Biochemist: Our target is a DUF5659 domain-containing protein from a marine sediment metagenome, and the sequence may be one domain of a longer protein. The binder is an antibody Fv, numbered sequentially along each chain.
Target: MDTGDSKQVNKKKTKIQLRRMRENAWLKEILSKEGGRDFIWRLLIQCGVYHTSFTGDAPQTFFNEGKRQIGLWVLTEIDEADIHAMSIMQEENK
Starting heavy and light chains: VH: EVKLEESGGGLVQPGGSMKLSCVASGFSILFAHLNWVRQSPEKGLDWVAEIKSKPFDSVTHYAESVKGRFTISRDDSKNSVYLQMNNLRPEDTGIYYCTPSRSYFEYWGQGTLVTVSA VL: DVVMTQTPLSLPVSLGDQASISCRSSQSLDGDGGFIYLHWFLQKPGQSPKLLIYKVSNRASGVPERFSGSGSGTDFTLKISRVEAEDLGVYFCSQATQLPVTFGGGTKLEIK

This is the structural model for those sequences.
Amino acid sequence: MDTGDSKQVNKKKTKIQLRRMRENAWLKEILSKEGGRDFIWRLLIQCGVYHTSFTGDAPQTFFNEGKRQIGLWVLTEIDEADIHAMSIMQEENK
Amino acid sequence: EVKLEESGGGLVQPGGSMKLSCVASGFSILFAHLNWVRQSPEKGLDWVAEIKSKPFDSVTHYAESVKGRFTISRDDSKNSVYLQMNNLRPEDTGIYYCTPSRSYFEYWGQGTLVTVSA
Amino acid sequence: DVVMTQTPLSLPVSLGDQASISCRSSQSLDGDGGFIYLHWFLQKPGQSPKLLIYKVSNRASGVPERFSGSGSGTDFTLKISRVEAEDLGVYFCSQATQLPVTFGGGTKLEIK
């Protein structure tokens, strides 16, 4: 009873971790190539991670913050894949 | 090559103050979260504080043992992070390391020794 | 706080031996479906800690294949398949799944 339930829960967690490991490995591969870094850099710029979301217009402010939150998620994923990638991209885009 | 160089340690009496500095080279700290971790024979490795990167609003976190006494800060234009330590106690004695991390502590400096003793 | 308990405290070996170090957490380190932030470090005398294994089982850059990590939940293991002289020192585990970040007490790997 207990052993069977634990094995099923652990099996599901293992599948999720394996998928995330695969995603992480492919993001690392993307970041290892100049073209991949070019795209990811453009994505970060489109998300506006450095810019304030505030405007004098509340709907536009919420829209800008939504884009920025996606950019923050991308930054987290980049860090999970390769801690050096942001430094490389910063140097490349000076 | 990534390097971190801590400085500012020394001998200080209990109740005193001291400010540690850490200068990074070989990468920009702009997108990095920075940590102070200390090491002593009595307590081993002991995490002290974290400051998140500017996109994450430079949010700070502190170990309970230093909260209210220590302040972590960053100066991205100097590629540096600091630890202001006030009301120092003998248990704060140790080697203080600066380490960038968002998920793991890949690089560590050489450390700077802080001795709090009468 | 998550307490990290390492065993053994001291591990005397002969060169070429297999070594195994255990790290146990007081709470499950399984996150909400993400990575488990359990890391292993080696500290040689007079040096800073050096990352060996991150996120349970990933070798850091330049770490030989003889090092491997495994585990889940509360029970984690670092294995060295063939100990070499350069492997001697103190091994630490850490968890960064939740704040505060906490470290194990260390395991000294030494020649018998």
What does the site look like?

Structural biologist: It is mostly helical. Leu72, Leu75 and Met86 give it a greasy stretch beside Tyr50, Asp79 and Glu80 make it acidic, and Gln90, Ser87 and His84 are polar. The starting heavy chain covers the greasy part, while the light chain works around Glu80 and Arg20. Both the structures and the binding effects come from calculation, not from the bench.

Biochemist: The first step makes three changes: heavy phenylalanine 31 to leucine in CDR-H1, plus light glycine 34 to tyrosine and light tyrosine 37 to phenylalanine in CDR-L1. What do the old residues do?

Structural biologist: Heavy Phe31 packs against the target's Tyr50, Leu75, Met86 and Gln90. Light Tyr37 hydrogen-bonds to and packs on Glu80, and light Gly34 makes only slight contact. The trio is computed to be strongly unfavorable, so the starting design stays the baseline. The model finds no reliable docked arrangement, so new contacts can't be read. Losing an aromatic ring and a hydroxyl may both hurt, but the step can't separate them.

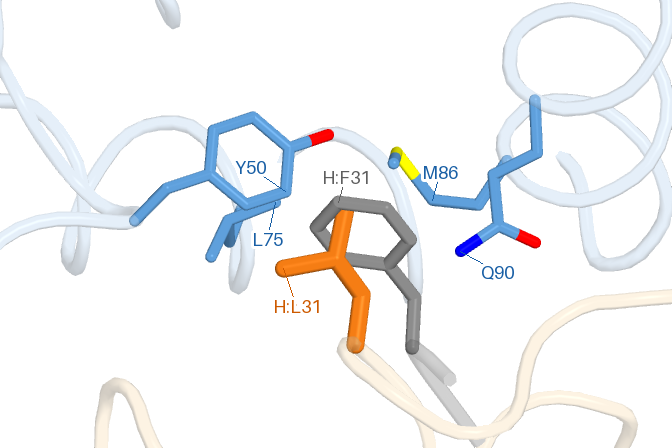
Close-up of heavy phenylalanine 31 to leucine near the target's Tyr50, Leu75, Met86 and Gln90, with the old side chain gray, the new one orange and the target's residues blue. Only one of the repeated predictions is pictured each time, with dashes for its possible hydrogen bonds; the discussion ignores those that don't recur across predictions.

Biochemist: Next come heavy leucine 30 to aspartate in CDR-H1 and heavy aspartate 57 to glycine in CDR-H2. Leu30 packs on the target's Tyr50, and Asp57 just grazes Arg68.

Structural biologist: Predicted binding is improved, and this pair becomes the baseline. Heavy Asp30 now hydrogen-bonds to and packs on the target's Gln90, while Gly57 has no steady contact. Unchanged heavy Pro100 also gains packing on Ile83. A polar side chain probably suits Gln90 better than leucine does, though the two changes are not tested apart.

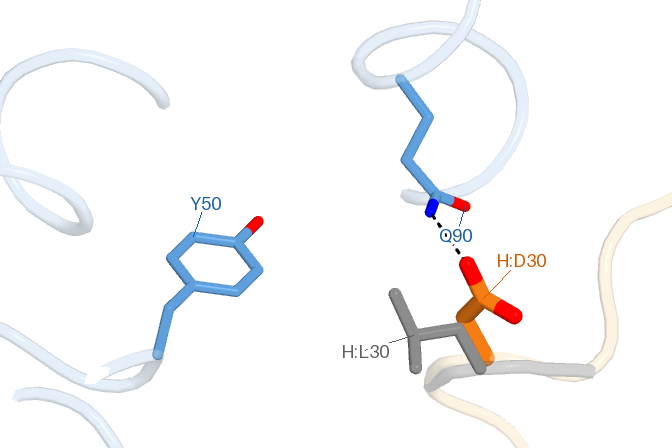
Close-up of heavy leucine 30 to aspartate with the target's Tyr50 and Gln90.

Biochemist: Now heavy serine 28 to asparagine, heavy proline 100 to isoleucine and heavy tyrosine 104 to arginine, the last two in CDR-H3.

Structural biologist: Ser28 hydrogen-bonds to the target's Ser87 through its backbone, and also to Gln90. Pro100 packs on Ile83. Tyr104 reaches the backbone of Asp79 and Glu80 and packs on Glu80 and Ile83. The set is favored by the calculation and is carried forward. Asn28 keeps the backbone bond, Ile100 keeps its packing, and Arg104 keeps only the bond to Glu80's backbone. The contact list doesn't explain the gain; arginine's positive charge near acidic residues is one possible reason.

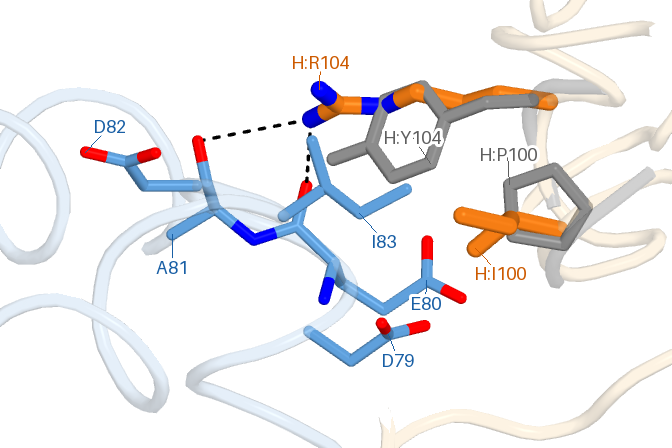
Close-up of heavy tyrosine 104 to arginine and heavy proline 100 to isoleucine, with the target's Asp79, Glu80, Ala81, Asp82 and Ile83.

Biochemist: What about heavy serine 103 to alanine, heavy arginine 104 to glutamate and light aspartate 30 to serine? Ser103 hydrogen-bonds to the target's Asp79, Arg104 to the backbone of Glu80, and light Asp30 packs on Lys13.

Structural biologist: The modelled interaction gets weaker, and the baseline stands. Ala103 and Glu104 make only marginal contact, and light Ser30 has none that lasts. A likely factor is that glutamate adds negative charge beside an already acidic patch.

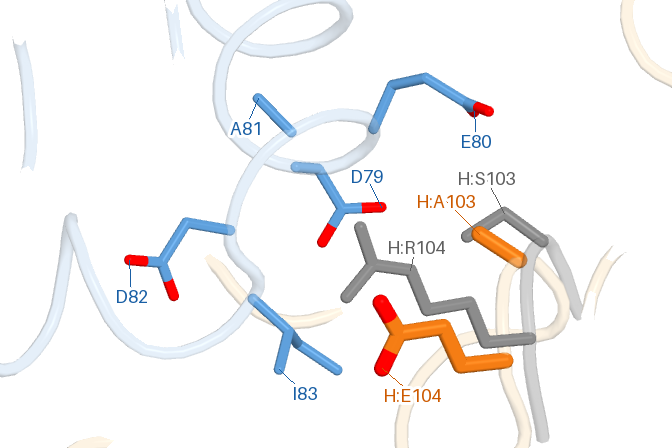
Close-up of heavy arginine 104 to glutamate and heavy serine 103 to alanine, with the target's Asp79, Glu80, Ala81, Asp82 and Ile83.

Biochemist: The next step turns to heavy phenylalanine 31 to methionine, heavy proline 55 to methionine in CDR-H2 and heavy tyrosine 107 to glutamine in CDR-H3.

Structural biologist: Phe31 still has its four partners. Pro55 packs on the target's Leu75, and its backbone hydrogen-bonds to Arg68. Tyr107 packs on and hydrogen-bonds to His84. Together the changes are heavily disfavored by the calculation, and the baseline holds. No trustworthy pose emerges. Two aromatic rings disappear at once, which may be part of the cost.

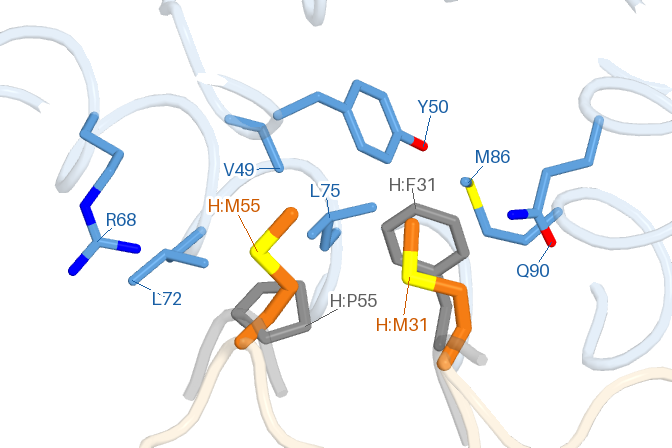
Close-up of heavy proline 55 to methionine and heavy phenylalanine 31 to methionine, with the target's Val49, Tyr50, Arg68, Leu72, Leu75, Met86 and Gln90.

Biochemist: On the light chain, consider phenylalanine 35 to glutamine and tyrosine 37 to arginine. Phe35 packs on the target's Arg20, Met21, Asn24 and Glu80; Tyr37 packs on and hydrogen-bonds to Glu80.

Structural biologist: This pair is computed to be unfavorable, so it is dropped. Arg37 does form a salt bridge with Glu80, but Gln35 only skims its old neighbors. The new charge pairing apparently doesn't repay the lost aromatic packing.

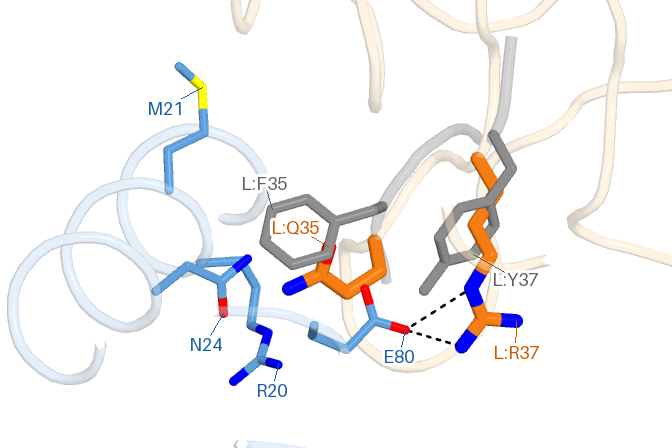
Close-up of light phenylalanine 35 to glutamine and light tyrosine 37 to arginine, with the target's Arg20, Met21, Asn24 and Glu80.

Biochemist: Then heavy phenylalanine 27 to tryptophan, heavy proline 55 to aspartate and light aspartate 30 to glutamine. Phe27 packs on the target's Ile83 and His84, Pro55 sits on Leu75, and light Asp30 lies against Lys13.

Structural biologist: Predicted binding is sharply reduced, and the baseline is kept. The docking becomes too uncertain to list contacts. A charged aspartate is a poor match for greasy Leu75, though the other two changes may contribute.

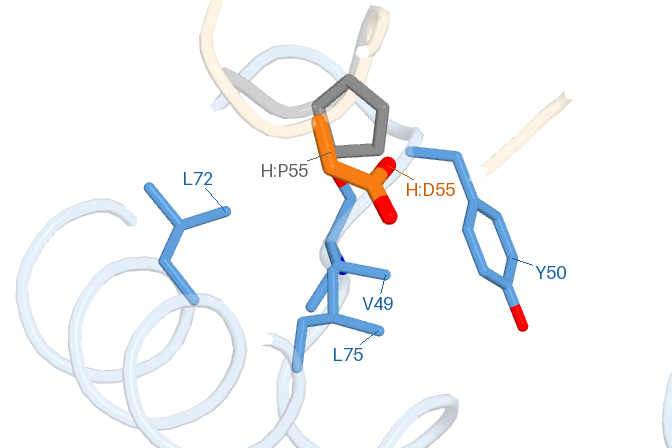
Close-up of heavy proline 55 to aspartate, the variant laid onto the earlier design's pose, with the target's Val49, Tyr50, Leu72 and Leu75.

Biochemist: Next are heavy phenylalanine 31 to tyrosine, heavy glycine 57 to asparagine and heavy phenylalanine 105 to proline in CDR-H3. Only Phe31 touches the target steadily.

Structural biologist: The modelled interaction gets stronger, and this becomes the baseline. Tyr31 keeps packing on the target's Tyr50, Leu75, Met86 and Gln90; Asn57 and Pro105 stay out of contact. Elsewhere, heavy Phe27 gains Ser87, and heavy Asp30 and framework Asp76 gain Tyr50. Heavy Ser101 loses its bond to Asp79, and Arg104 its bond to Glu80's backbone. Tyrosine keeps the ring while adding polarity, which may help, but the credit can't be assigned.

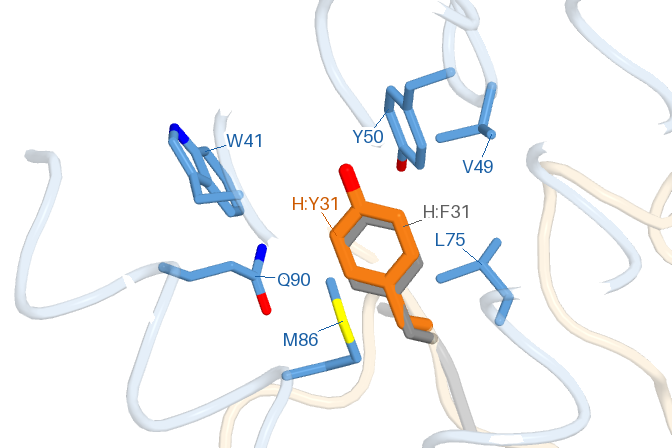
Close-up of heavy phenylalanine 31 to tyrosine, with the target's Trp41, Val49, Tyr50, Leu75, Met86 and Gln90.

Biochemist: How do light glycine 33 to asparagine and light isoleucine 36 to threonine fare? Gly33 grazes the target's Ile16 and Arg20, and Ile36 touches nothing steadily.

Structural biologist: Predicted binding is essentially unchanged, so neither is adopted. Asn33 makes a backbone hydrogen bond to Arg20, Thr36 brushes Gln17, and heavy Asn28 gains a bond to Gln90. These additions are probably too minor to matter.

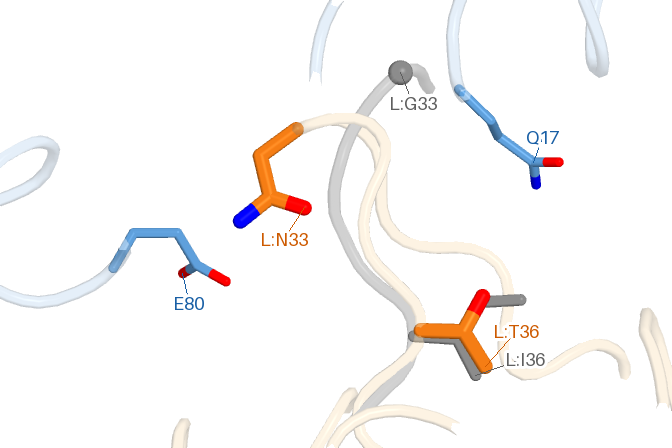
Close-up of light glycine 33 to asparagine and light isoleucine 36 to threonine, the old binder laid onto the new pose, with the target's Gln17 and Glu80.

Biochemist: Now heavy asparagine 28 to serine, heavy tyrosine 31 to phenylalanine and heavy arginine 104 to tyrosine. Asn28 bonds to the target's Ser87 through its backbone and packs on Gln90. Arg104 packs on Ile83, with like-charged Lys28 nearby.

Structural biologist: The trio is disfavored by the calculation, leaving the baseline alone. Ser28 keeps the Ser87 bond and adds one to Gln90, Phe31 keeps all four partners, and Tyr104 still packs on Ile83. However, heavy Asp30 and Asp76 lose their contacts with Tyr50, which may account for some of the drop.

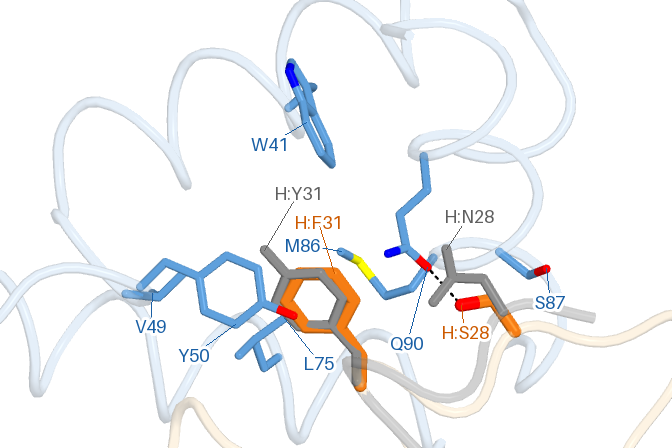
Close-up of heavy tyrosine 31 to phenylalanine and heavy asparagine 28 to serine, with the target's Trp41, Val49, Tyr50, Leu75, Met86, Ser87 and Gln90.

Biochemist: Consider heavy serine 103 to isoleucine, light isoleucine 36 to phenylalanine and light tyrosine 54 to glycine in the framework. Ser103 hydrogen-bonds to the target's Asp79, while Tyr54 brushes Lys28.

Structural biologist: Predicted binding is reduced, and the changes are set aside. Ile103 merely grazes Asp79 and Glu80, and the new light residues have no steady contact. Heavy Arg104 regains Glu80 and light Asp30 pairs with Lys13, but light Lys55 loses its bond to Glu80's backbone. Isoleucine's side chain cannot hydrogen-bond to Asp79, a plausible part of the loss.

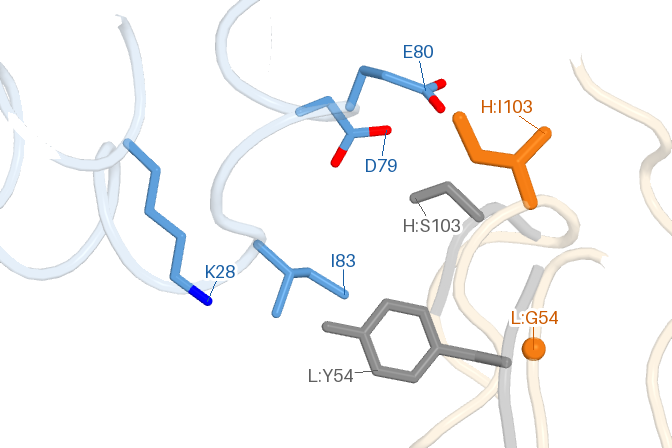
Close-up of heavy serine 103 to isoleucine and light tyrosine 54 to glycine, with the target's Lys28, Asp79, Glu80 and Ile83.

Biochemist: Next, heavy tyrosine 31 to leucine, heavy lysine 54 to arginine and heavy phenylalanine 56 to leucine. The last two are in CDR-H2, where Lys54 packs on the target's Tyr50 and Phe56 on Leu72 and Leu75.

Structural biologist: The combination is computed to be very unfavorable, so the baseline remains. The model no longer places the binder with confidence. Leucine is greasy but has no aromatic ring, and two rings are lost here.

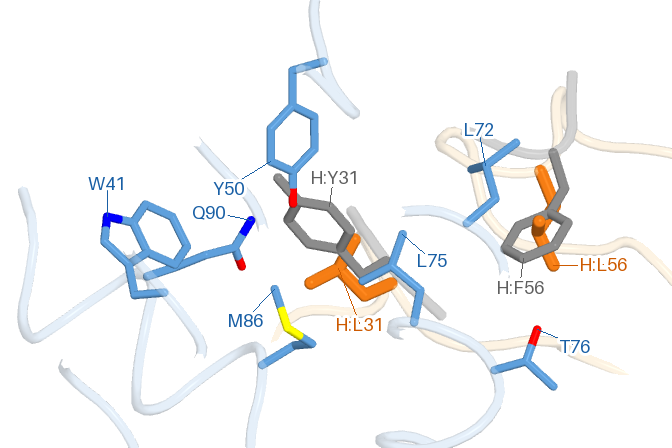
Close-up of heavy tyrosine 31 to leucine and heavy phenylalanine 56 to leucine, with the target's Trp41, Tyr50, Leu72, Leu75, Thr76, Met86 and Gln90.

Biochemist: What if aromatics are added instead: heavy aspartate 30 to tyrosine, heavy proline 55 to tryptophan and heavy tyrosine 107 to tryptophan?

Structural biologist: Asp30 contacts the target's Tyr50 and Gln90, Pro55 packs on Val49, Tyr50 and Leu75, and Tyr107 engages Ile83 and His84. The modelled interaction gets much weaker, and nothing is carried over. Again, no dependable pose appears. Three bulkier side chains may simply not fit together in this contact.

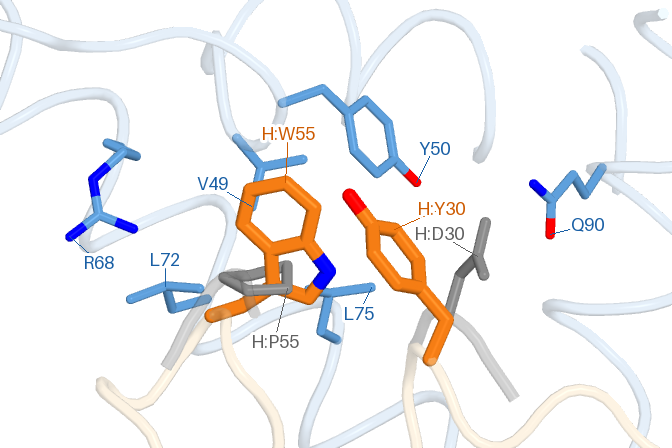
Close-up of heavy proline 55 to tryptophan and heavy aspartate 30 to tyrosine, with the target's Val49, Tyr50, Arg68, Leu72, Leu75 and Gln90.

Biochemist: And heavy phenylalanine 56 to arginine, heavy serine 103 to phenylalanine and light tyrosine 37 to phenylalanine? The old residues meet the target's leucines 72 and 75, Asp79 and Glu80, respectively.

Structural biologist: That set is strongly disfavored by the calculation, and the baseline survives. Its pose is unreliable too. Arginine's charge is ill suited to two leucines, and both hydrogen-bonding hydroxyls are gone; the shares can't be divided.

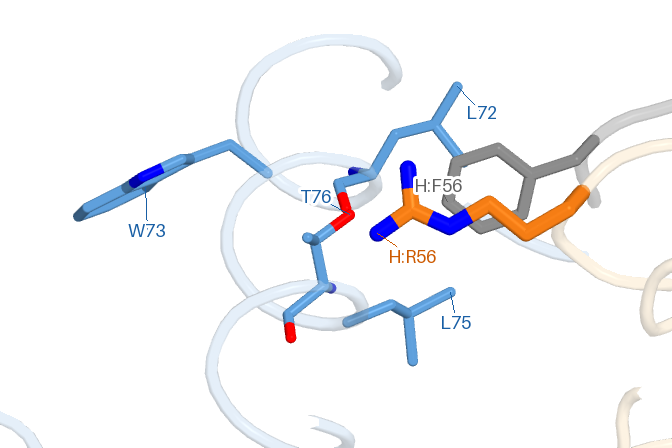
Close-up of heavy phenylalanine 56 to arginine, the variant laid onto the earlier design's pose, with the target's Leu72, Trp73, Leu75 and Thr76.

Biochemist: Light aspartate 32 to serine comes with light glycine 33 to asparagine again. Asp32 has no steady contact, and Gly33 only a slight one.

Structural biologist: The calculation sees no real difference, so the baseline is retained. Ser32 remains uninvolved, and Asn33 again bonds to the target's Arg20 through its backbone. This edge of the interface seems to carry little weight.

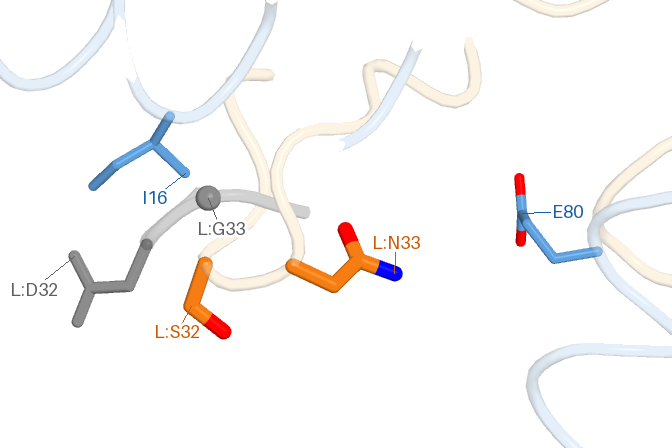
Close-up of light glycine 33 to asparagine and light aspartate 32 to serine, with the target's Ile16 and Glu80.

Biochemist: Now heavy tyrosine 31 to isoleucine, heavy lysine 54 to histidine and heavy serine 101 to proline in CDR-H3. Tyr31 has its four partners, Lys54 packs on the target's Tyr50, and Ser101 grazes Asp79 and Ile83.

Structural biologist: Predicted binding falls steeply, and the changes are rejected. Ile31 packs only on Met86 and Ser87, His54 hardly meets Tyr50, and Pro101 meets nothing steadily. Heavy Asn28 also loses its bond to Ser87. Without its ring, position 31 probably can't cover Tyr50 and Leu75.

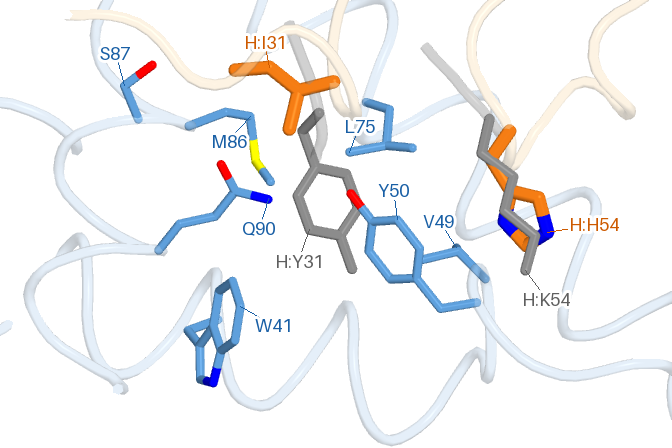
Close-up of heavy tyrosine 31 to isoleucine and heavy lysine 54 to histidine, with the target's Trp41, Val49, Tyr50, Leu75, Met86, Ser87 and Gln90.

Biochemist: Next, heavy arginine 104 to valine, light phenylalanine 35 to tryptophan and light tyrosine 54 to leucine. Arg104 packs on the target's Ile83, Phe35 on Arg20, Met21, Asn24 and Glu80, and Tyr54 brushes Lys28.

Structural biologist: The trio is computed to be unfavorable, and the baseline stays put. Trp35 keeps all of Phe35's partners, but Val104 and Leu54 have no steady contact, and heavy Tyr107 stops packing on Ile83. The thinner contact at Ile83 may matter.

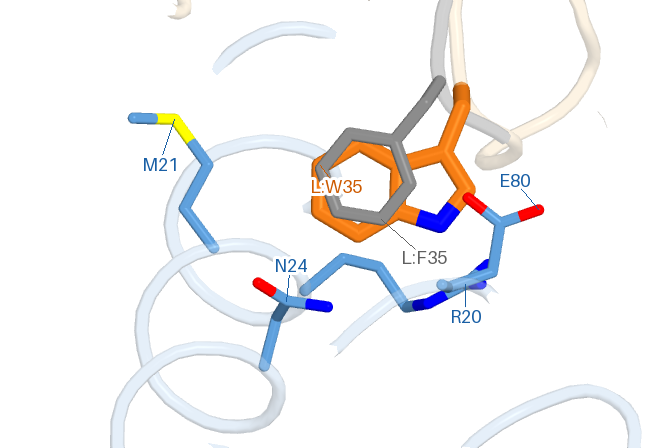
Close-up of light phenylalanine 35 to tryptophan, with the target's Arg20, Met21, Asn24 and Glu80.

Biochemist: Finally, heavy serine 101 to arginine and heavy serine 103 to threonine. Ser101 grazes the target's Asp79 and Ile83; Ser103 hydrogen-bonds to Asp79.

Structural biologist: The modelled interaction gets weaker, so the baseline is unchanged. Arg101 gains a salt bridge to Asp79, yet Thr103 only grazes that residue. Heavy Phe27 loses Ser87, and heavy Asp30 and Asp76 lose Tyr50. One new charge pair probably doesn't offset those losses.

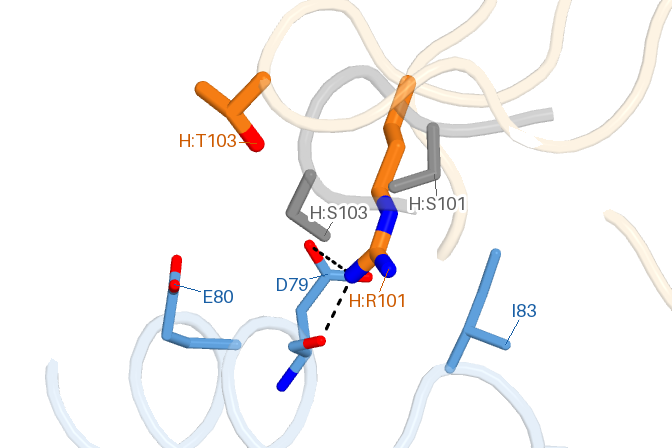
Close-up of heavy serine 101 to arginine and heavy serine 103 to threonine, with the target's Asp79, Glu80 and Ile83.

Biochemist: Which design ends up best?

Structural biologist: The one that gained heavy Tyr31, Asn57 and Pro105, on top of Asn28, Asp30, Ile100 and Arg104. Its predicted binding is far better than the starting design's.
Final heavy and light chains: VH: EVKLEESGGGLVQPGGSMKLSCVASGFNIDYAHLNWVRQSPEKGLDWVAEIKSKPFNSVTHYAESVKGRFTISRDDSKNSVYLQMNNLRPEDTGIYYCTISRSRPEYWGQGTLVTVSA VL: DVVMTQTPLSLPVSLGDQASISCRSSQSLDGDGGFIYLHWFLQKPGQSPKLLIYKVSNRASGVPERFSGSGSGTDFTLKISRVEAEDLGVYFCSQATQLPVTFGGGTKLEIK

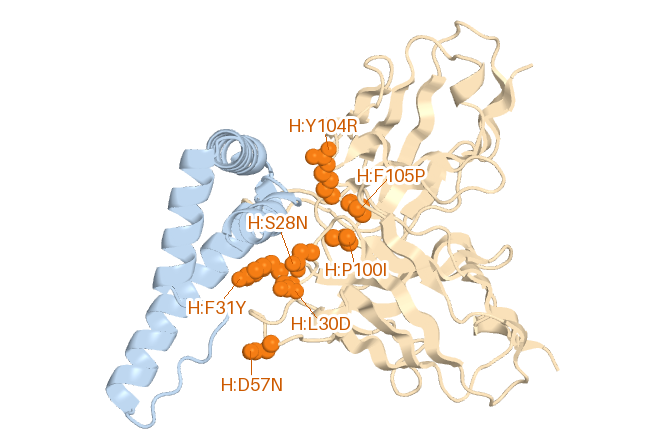
The whole final complex, with the target pale blue, the binder pale orange and the side chains that differ from the start shown as orange spheres.

Biochemist: So what does this target want from a binder?

Structural biologist: The predictions favor an aromatic at heavy 31, over Tyr50, Leu75 and Met86. Tyrosine and phenylalanine both keep those contacts, with tyrosine in the better sets; leucine, methionine and isoleucine all appear in strongly unfavorable ones. They also favor keeping heavy Phe56 on the two leucines, the compact Pro55 beside it, Lys54 against Tyr50, and Tyr107 at His84.

Polar needs are local. Aspartate at heavy 30 suits Gln90, and a small serine at heavy 103 suits Asp79: alanine, isoleucine, phenylalanine and threonine all sit in weaker sets. Arginine is the preferred choice at heavy 104, though its contacts don't fully explain why. On the light chain, Phe35 and Tyr37 serve the Arg20 and Glu80 area, and Lys55, never varied, pairs with Glu80.

Biochemist: And what should be avoided?

Structural biologist: Charge against the leucines, extra acid near Glu80, and trading established packing for a single new salt bridge. Light positions 32 and 33 look tolerant, so they offer little to gain. Nearly all of this rests on changes made together, so each position's own share remains uncertain.